User: How does a binder grip a site made largely of small, nonpolar side chains on helices, with polar and charged groups around the rim? My target is a GYD domain-containing protein from the Terrabacteria group, and the design is a 94-residue minibinder.

Target: MLGIGTTIAAEVVQLPKYAVIGGYTSEAWAKMLDNPGDRATAVRKVAEAVGAKLEQFYWSFGDDDYLAIFDAPDDITAGAISVAVGSSGTLRNLRTIKLITQEEGKKVLEKAKAAKAAYAPPGSREAVGVR

Starting binder: SAEEEERQFAAAVRRFLEYLRRKDPGAARRFVRRSEELGLSNELMLKILMVGLGFAVFMPDEPDEEIRRRVARKLPDWTDEAIDLAIDVAKALS

The predicted pose of the binder on its target:
Amino acid sequence: MLGIGTTIAAEVVQLPKYAVIGGYTSEAWAKMLDNPGDRATAVRKVAEAVGAKLEQFYWSFGDDDYLAIFDAPDDITAGAISVAVGSSGTLRNLRTIKLITQEEGKKVLEKAKAAKAAYAPPGSREAVGVR
Amino acid sequence: SAEEEERQFAAAVRRFLEYLRRKDPGAARRFVRRSEELGLSNELMLKILMVGLGFAVFMPDEPDEEIRRRVARKLPDWTDEAIDLAIDVAKALS
């Protein structure tokens, strides 16, 4: 039976998702070539220490060298992961990006529609003190 | 809000301290005691814990003096006491 209560209980509460993107320094590349390790395992340990989960770790081409996707309970936890990985000094141009679902994106657009309706562009009657 | 952020910092510190207690319960007790003596905020406690973890995981063989030099360069506003705590965490988790 797939009632409302069962649907709510059966759906796994999805943690917010974050992407960490960036590159390695030249020194880090040299060391990794000499001793290739498992970067995903190292990053997974950091996530687990703060109650987050590494979903995927990718190597990439272009200006960036890696992309890691995490499930984390909040922005502070995601920031803590960034501090830990960045403190090693092996990373360059590290960025943390909060990801949202299609459903969340739709809610963003609904809010934007309400805000646009309330906005008085320069030169409008509200902007010049009329109404 | 500021209240929500403070709750998030406190929760992250609690989760990390449970992790640290499992690895080295003495280190966890020392960290808590010293943090209280120094009046550290949850935000600063979390940063110290995560910096220590970062060195433990990514630079486990780094000598204490080299950790101090790297942290002081990157985080020039940190006190020697904060750096000492990060080193203790790094050694406990190495």

Expert: Such a surface generally calls for close shape matching. The binder's third helix lays Met50, Leu53, Val57 and Phe58 across target alanines and valines, while its first helix meets target Ala49, Val50 and Ile76. All structures and outcomes here are computed, not measured.

User: Categorise binder phenylalanine 9 to tyrosine: does it enhance affinity, reduce it or leave it alone?

Expert: It is predicted to enhance affinity greatly, and this mutant becomes the current lead. Both rings rest against target Ile76 from the first helix. The added hydroxyl has no evident partner, so the contacts leave the gain unexplained.

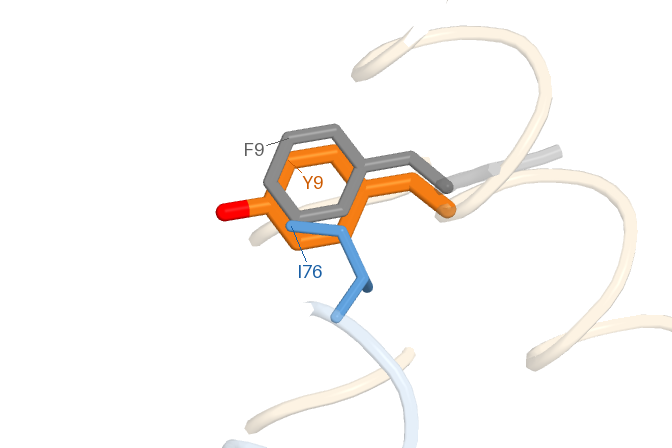
Phenylalanine 9 to tyrosine beside target Ile76, with the old side chain gray, the new one orange and target residues blue. Throughout, dashed lines are the polar contacts of just the one model drawn; the text counts only contacts that most of the models share.

User: Does phenylalanine 58 to tyrosine reduce binding?

Expert: Yes, predicted binding falls sharply. Binder Phe58 nestles among target Ala42, Val43, Val46 and Val85, whereas the mutant cannot be placed reliably. A hydroxyl is probably hard to accommodate in that nonpolar patch.

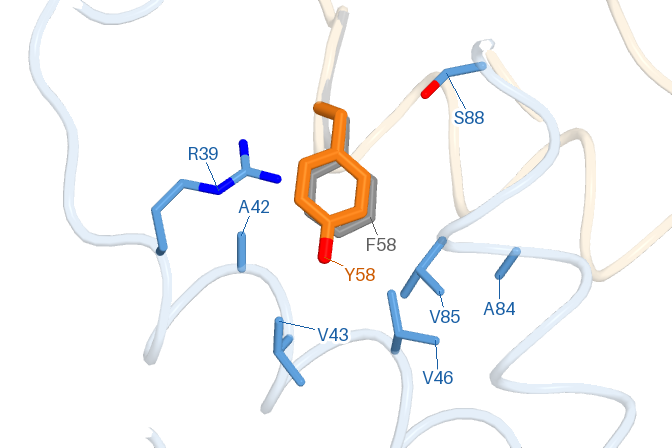
Phenylalanine 58 to tyrosine, overlaid on the earlier pose near target Ala42, Val43, Val46 and Val85.

User: Is glutamate 62 to asparagine an improvement?

Expert: No, a predicted regression. Glu62, in a binder loop, only grazes target Lys31, and asparagine keeps no lasting contact. So faint an interaction does not establish the cause.

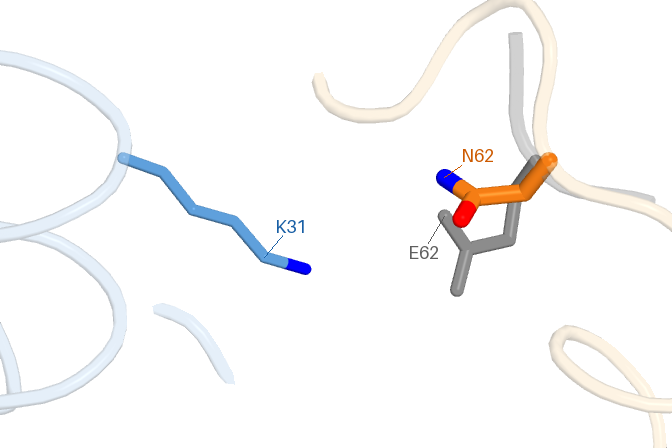
Glutamate 62 to asparagine near target Lys31.

User: Suppose I change methionine 50 to tyrosine. What happens?

Expert: Modelled binding drops steeply. Binder Met50 fits against target Val50, Ala80, Val83 and Ala84, but with tyrosine no dependable complex emerges. A rigid ring likely cannot follow this surface as a flexible chain does.

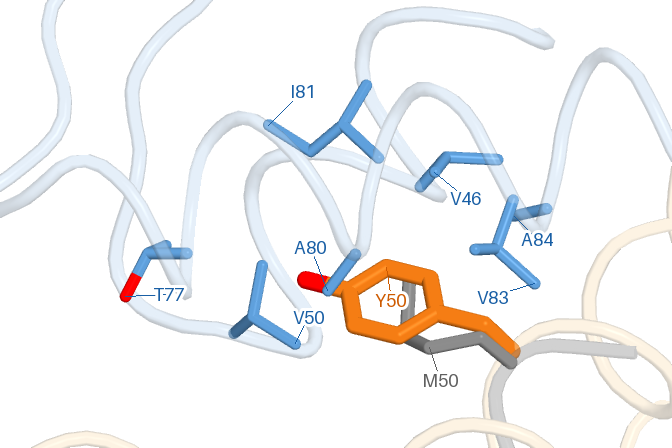
Methionine 50 to tyrosine, overlaid on the earlier pose near target Val50, Ala80, Val83 and Ala84.

User: How would you classify methionine 59 to leucine?

Expert: Neutral for predicted affinity, so methionine stays. Both side chains reach target Ser88 and Thr90 from a binder loop. Leucine adds contact with target Lys31 while binder Phe58 loses target Ala42, possibly an even trade.

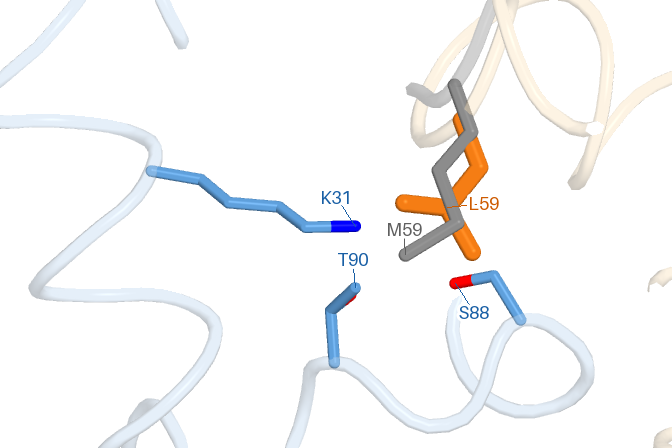
Methionine 59 to leucine beside target Lys31, Ser88 and Thr90.

User: Does phenylalanine 58 to leucine weaken binding?

Expert: Yes, severely, in the prediction. The ring's packing against target Ala42, Val43, Val46 and Val85 gives way to an uncertain placement. Since tyrosine also fares badly, this patch seems to need both the size and the nonpolar character of phenylalanine.

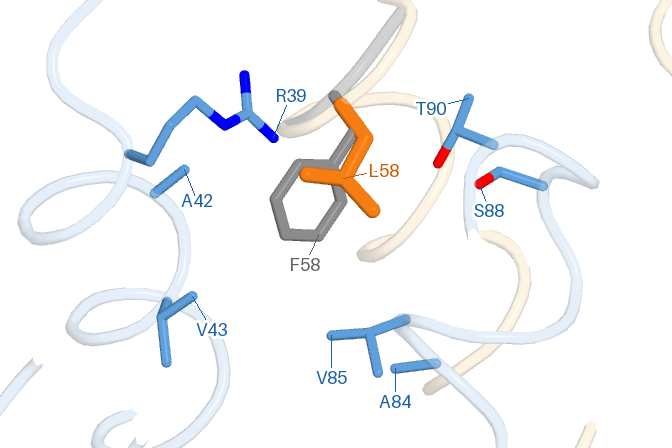
Phenylalanine 58 to leucine near target Arg39, Ala42, Val43 and Val85.

User: Does leucine 53 to lysine improve on the current lead?

Expert: No, it is a large computed regression. Binder Leu53 covers target Val46, but the mutant sits differently, its lysine just brushing target Met1. The cost of burying a charge against valine may drive that shift.

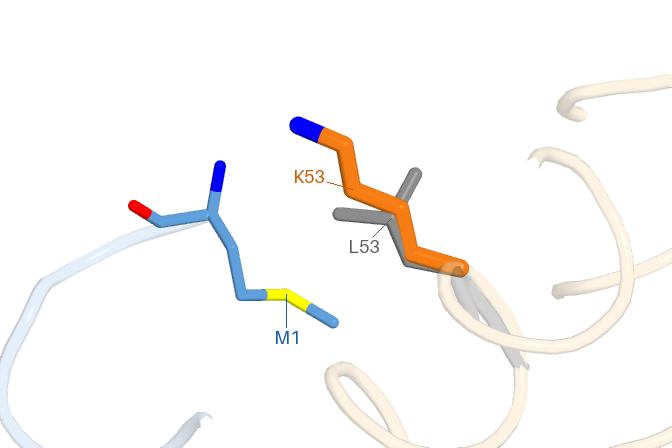
Leucine 53 to lysine near target Met1, with the old binder overlaid on the new pose.

User: What happens if I change alanine 12 to arginine?

Expert: Expected binding decreases greatly. Ala12, on the binder's first helix, lightly touches target Thr77, and arginine leaves no trustworthy bound arrangement. There may be too little room for a long side chain.

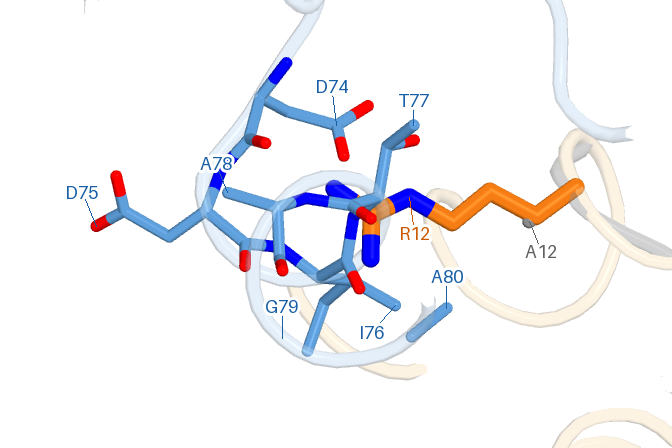
Alanine 12 to arginine, overlaid on the earlier pose near target Asp74, Ile76, Thr77 and Ala80.

User: Which category fits alanine 12 to tyrosine?

Expert: Strongly affinity-reducing, as modelled. Alanine's light contact with target Thr77 again gives way to an unsettled complex. A charged chain and a neutral ring both suffer, which suggests that bulk is the problem.

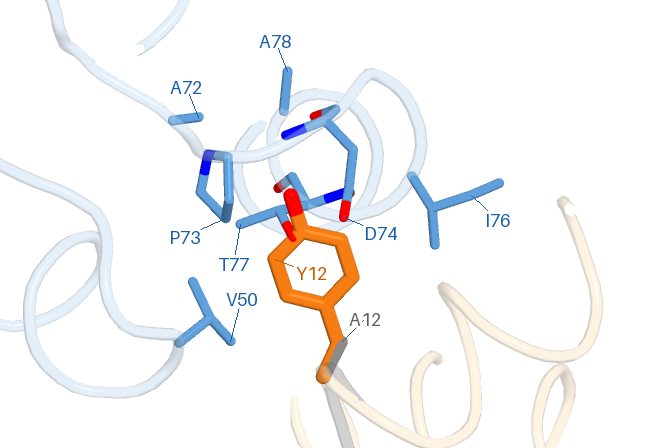
Alanine 12 to tyrosine, overlaid on the earlier pose near target Asp74, Ile76 and Thr77.

User: Does methionine 50 to isoleucine reduce binding?

Expert: Yes, the predicted loss is large. Methionine spans target Val50, Ala80, Val83 and Ala84, while the isoleucine mutant finds no convincing fit. Being nonpolar is apparently insufficient, and a slender, unbranched shape probably matters.

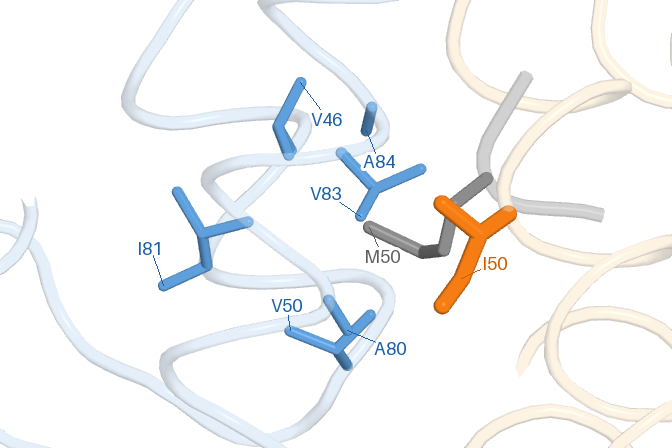
Methionine 50 to isoleucine among target Val50, Ala80, Val83 and Ala84.

User: Is phenylalanine 16 to valine an improvement?

Expert: Yes, a predicted improvement, and it joins Tyr9 in the current lead. On the first helix, phenylalanine contacts target Ala49 and Val50, and valine keeps only Val50. The smaller group may let the helix settle more comfortably, though the contacts alone do not show this.

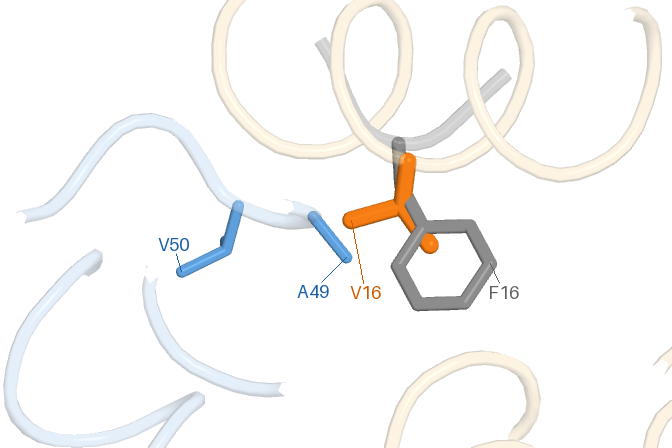
Phenylalanine 16 to valine beside target Ala49 and Val50.

User: Say I change glycine 54 to methionine. How does binding respond?

Expert: It is computed to fall sharply. Gly54, on the binder's third helix, skims target Ala84, and methionine leaves the docking uncertain. Having no side chain here probably lets the helices approach closely.

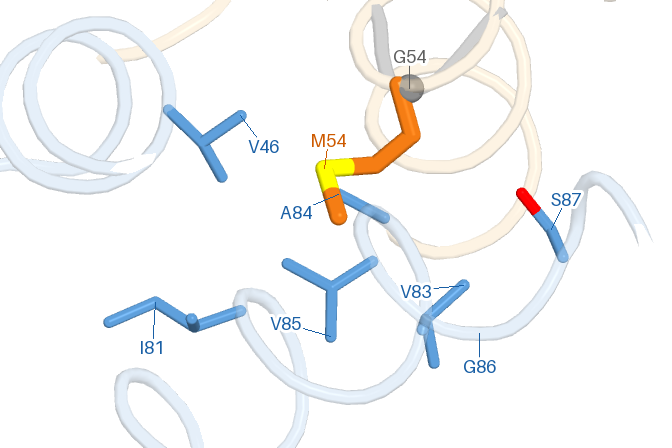
Glycine 54 to methionine, overlaid on the earlier pose near target Val46, Ala84 and Val85.

User: Categorise lysine 47 to glutamate.

Expert: Strongly affinity-reducing, by prediction. Lys47, also on the third helix, makes only glancing contact with target Val83, yet the mutant has no reliable placement. Charge reversal may matter, but that contact does not explain the loss.

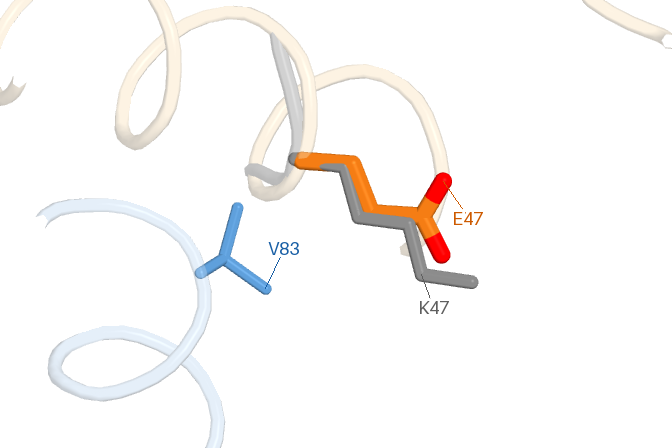
Lysine 47 to glutamate, overlaid on the earlier pose near target Val83.

User: Does tyrosine 9 to leucine lower binding?

Expert: Yes, modelled binding is far weaker. Leucine still lies against target Ile76, as tyrosine and phenylalanine do. Tyrosine's ring and hydroxyl may fit better together, but the shared contact cannot distinguish the three.

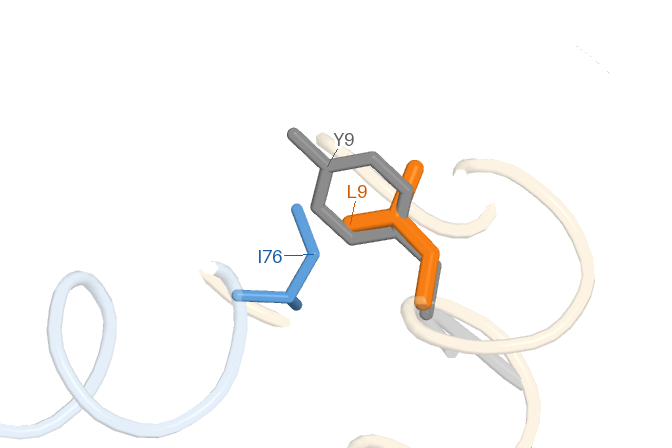
Tyrosine 9 to leucine beside target Ile76.

User: Does leucine 75 to tyrosine represent an improvement?

Expert: Yes, predicted binding improves, and the current lead now carries Tyr9, Val16 and Tyr75. Leucine in this binder loop has no persistent target contact, whereas tyrosine just reaches target Val83. Binder Met59 also gains contact with target Lys31, so the benefit may be partly indirect.

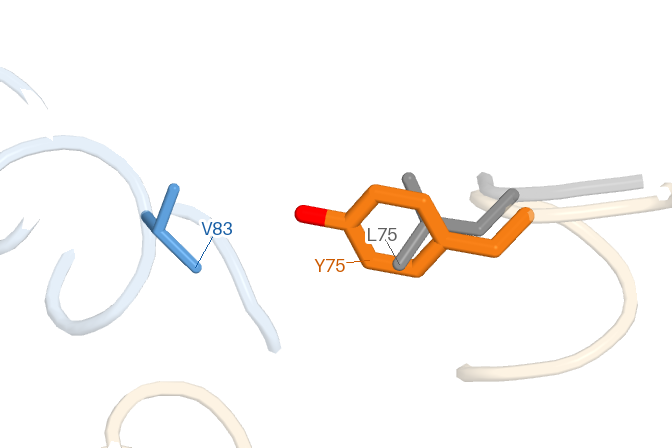
Leucine 75 to tyrosine near target Val83.

User: What if I then change tyrosine 75 to glutamine?

Expert: Expected binding stays about the same, and the current lead keeps tyrosine. The light touch on target Val83 disappears, as does binder Lys74's packing against target Ser87, suggesting that neither is essential.

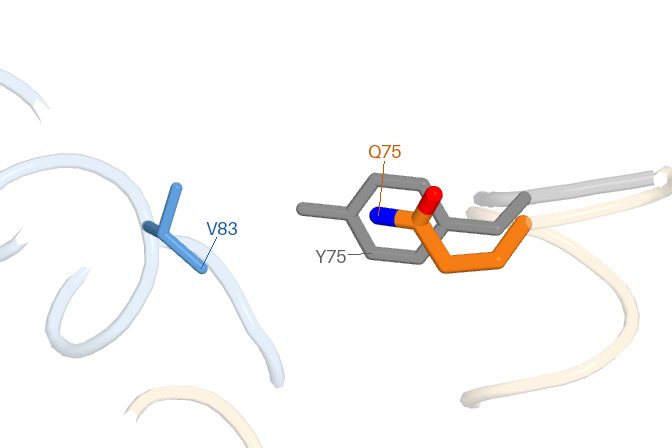
Tyrosine 75 to glutamine near target Val83.

User: How would you categorise glutamate 62 to leucine?

Expert: Affinity-neutral in the prediction, so glutamate stays. Leucine gives up the faint contact with target Lys31, but binder Arg70 also ceases to sit near that like charge, which may compensate. Asparagine's poorer showing is therefore hard to blame on lost charge alone.

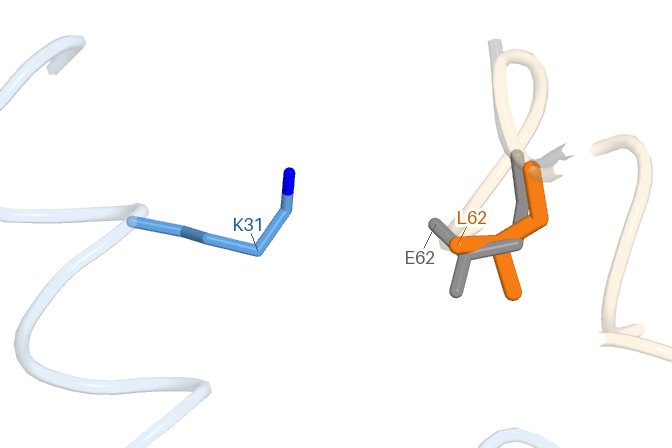
Glutamate 62 to leucine near target Lys31.

User: Which design comes out best overall?

Expert: The one combining phenylalanine 9 to tyrosine, phenylalanine 16 to valine and leucine 75 to tyrosine. It is predicted to bind far better than the start, with a confidently modelled interface.

Final binder: SAEEEERQYAAAVRRVLEYLRRKDPGAARRFVRRSEELGLSNELMLKILMVGLGFAVFMPDEPDEEIRRRVARKYPDWTDEAIDLAIDVAKALS

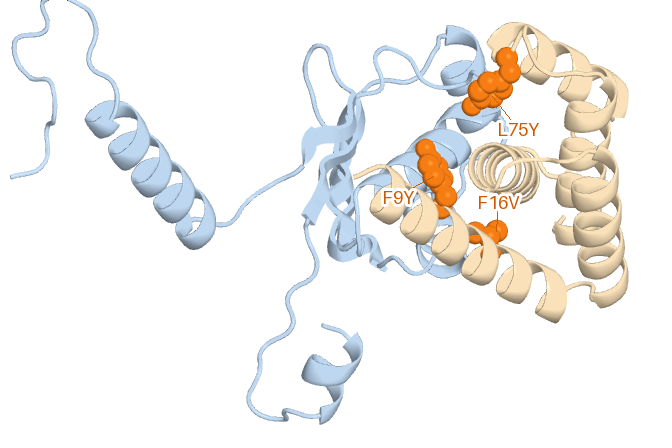
The final complex, with the target pale blue, the binder pale orange and the changed side chains as orange spheres.

User: So what does this target want from a binder?

Expert: The predictions favor a closely fitted nonpolar core on the binder's third helix: flexible Met50 across target Val50, Ala80, Val83 and Ala84, Leu53 on target Val46, and Phe58 among target Val43, Val46 and Val85. On the first helix, they favor Tyr9 against target Ile76 and compact Val16 against target Val50.

At the rim, binder Arg15 hydrogen-bonds to target Thr77 and the Val50 backbone, and binder Arg70 forms a salt bridge with target Glu27, though no mutant tests either. The binder's loops are more tolerant, accepting methionine or leucine at 59, glutamate or leucine at 62, and tyrosine or glutamine at 75.

The predictions argue against bulk at binder positions 12 and 54, tyrosine or isoleucine at 50, lysine at 53, and a hydroxyl or smaller side chain at 58, as well as leucine at 9, glutamate at 47 and asparagine at 62.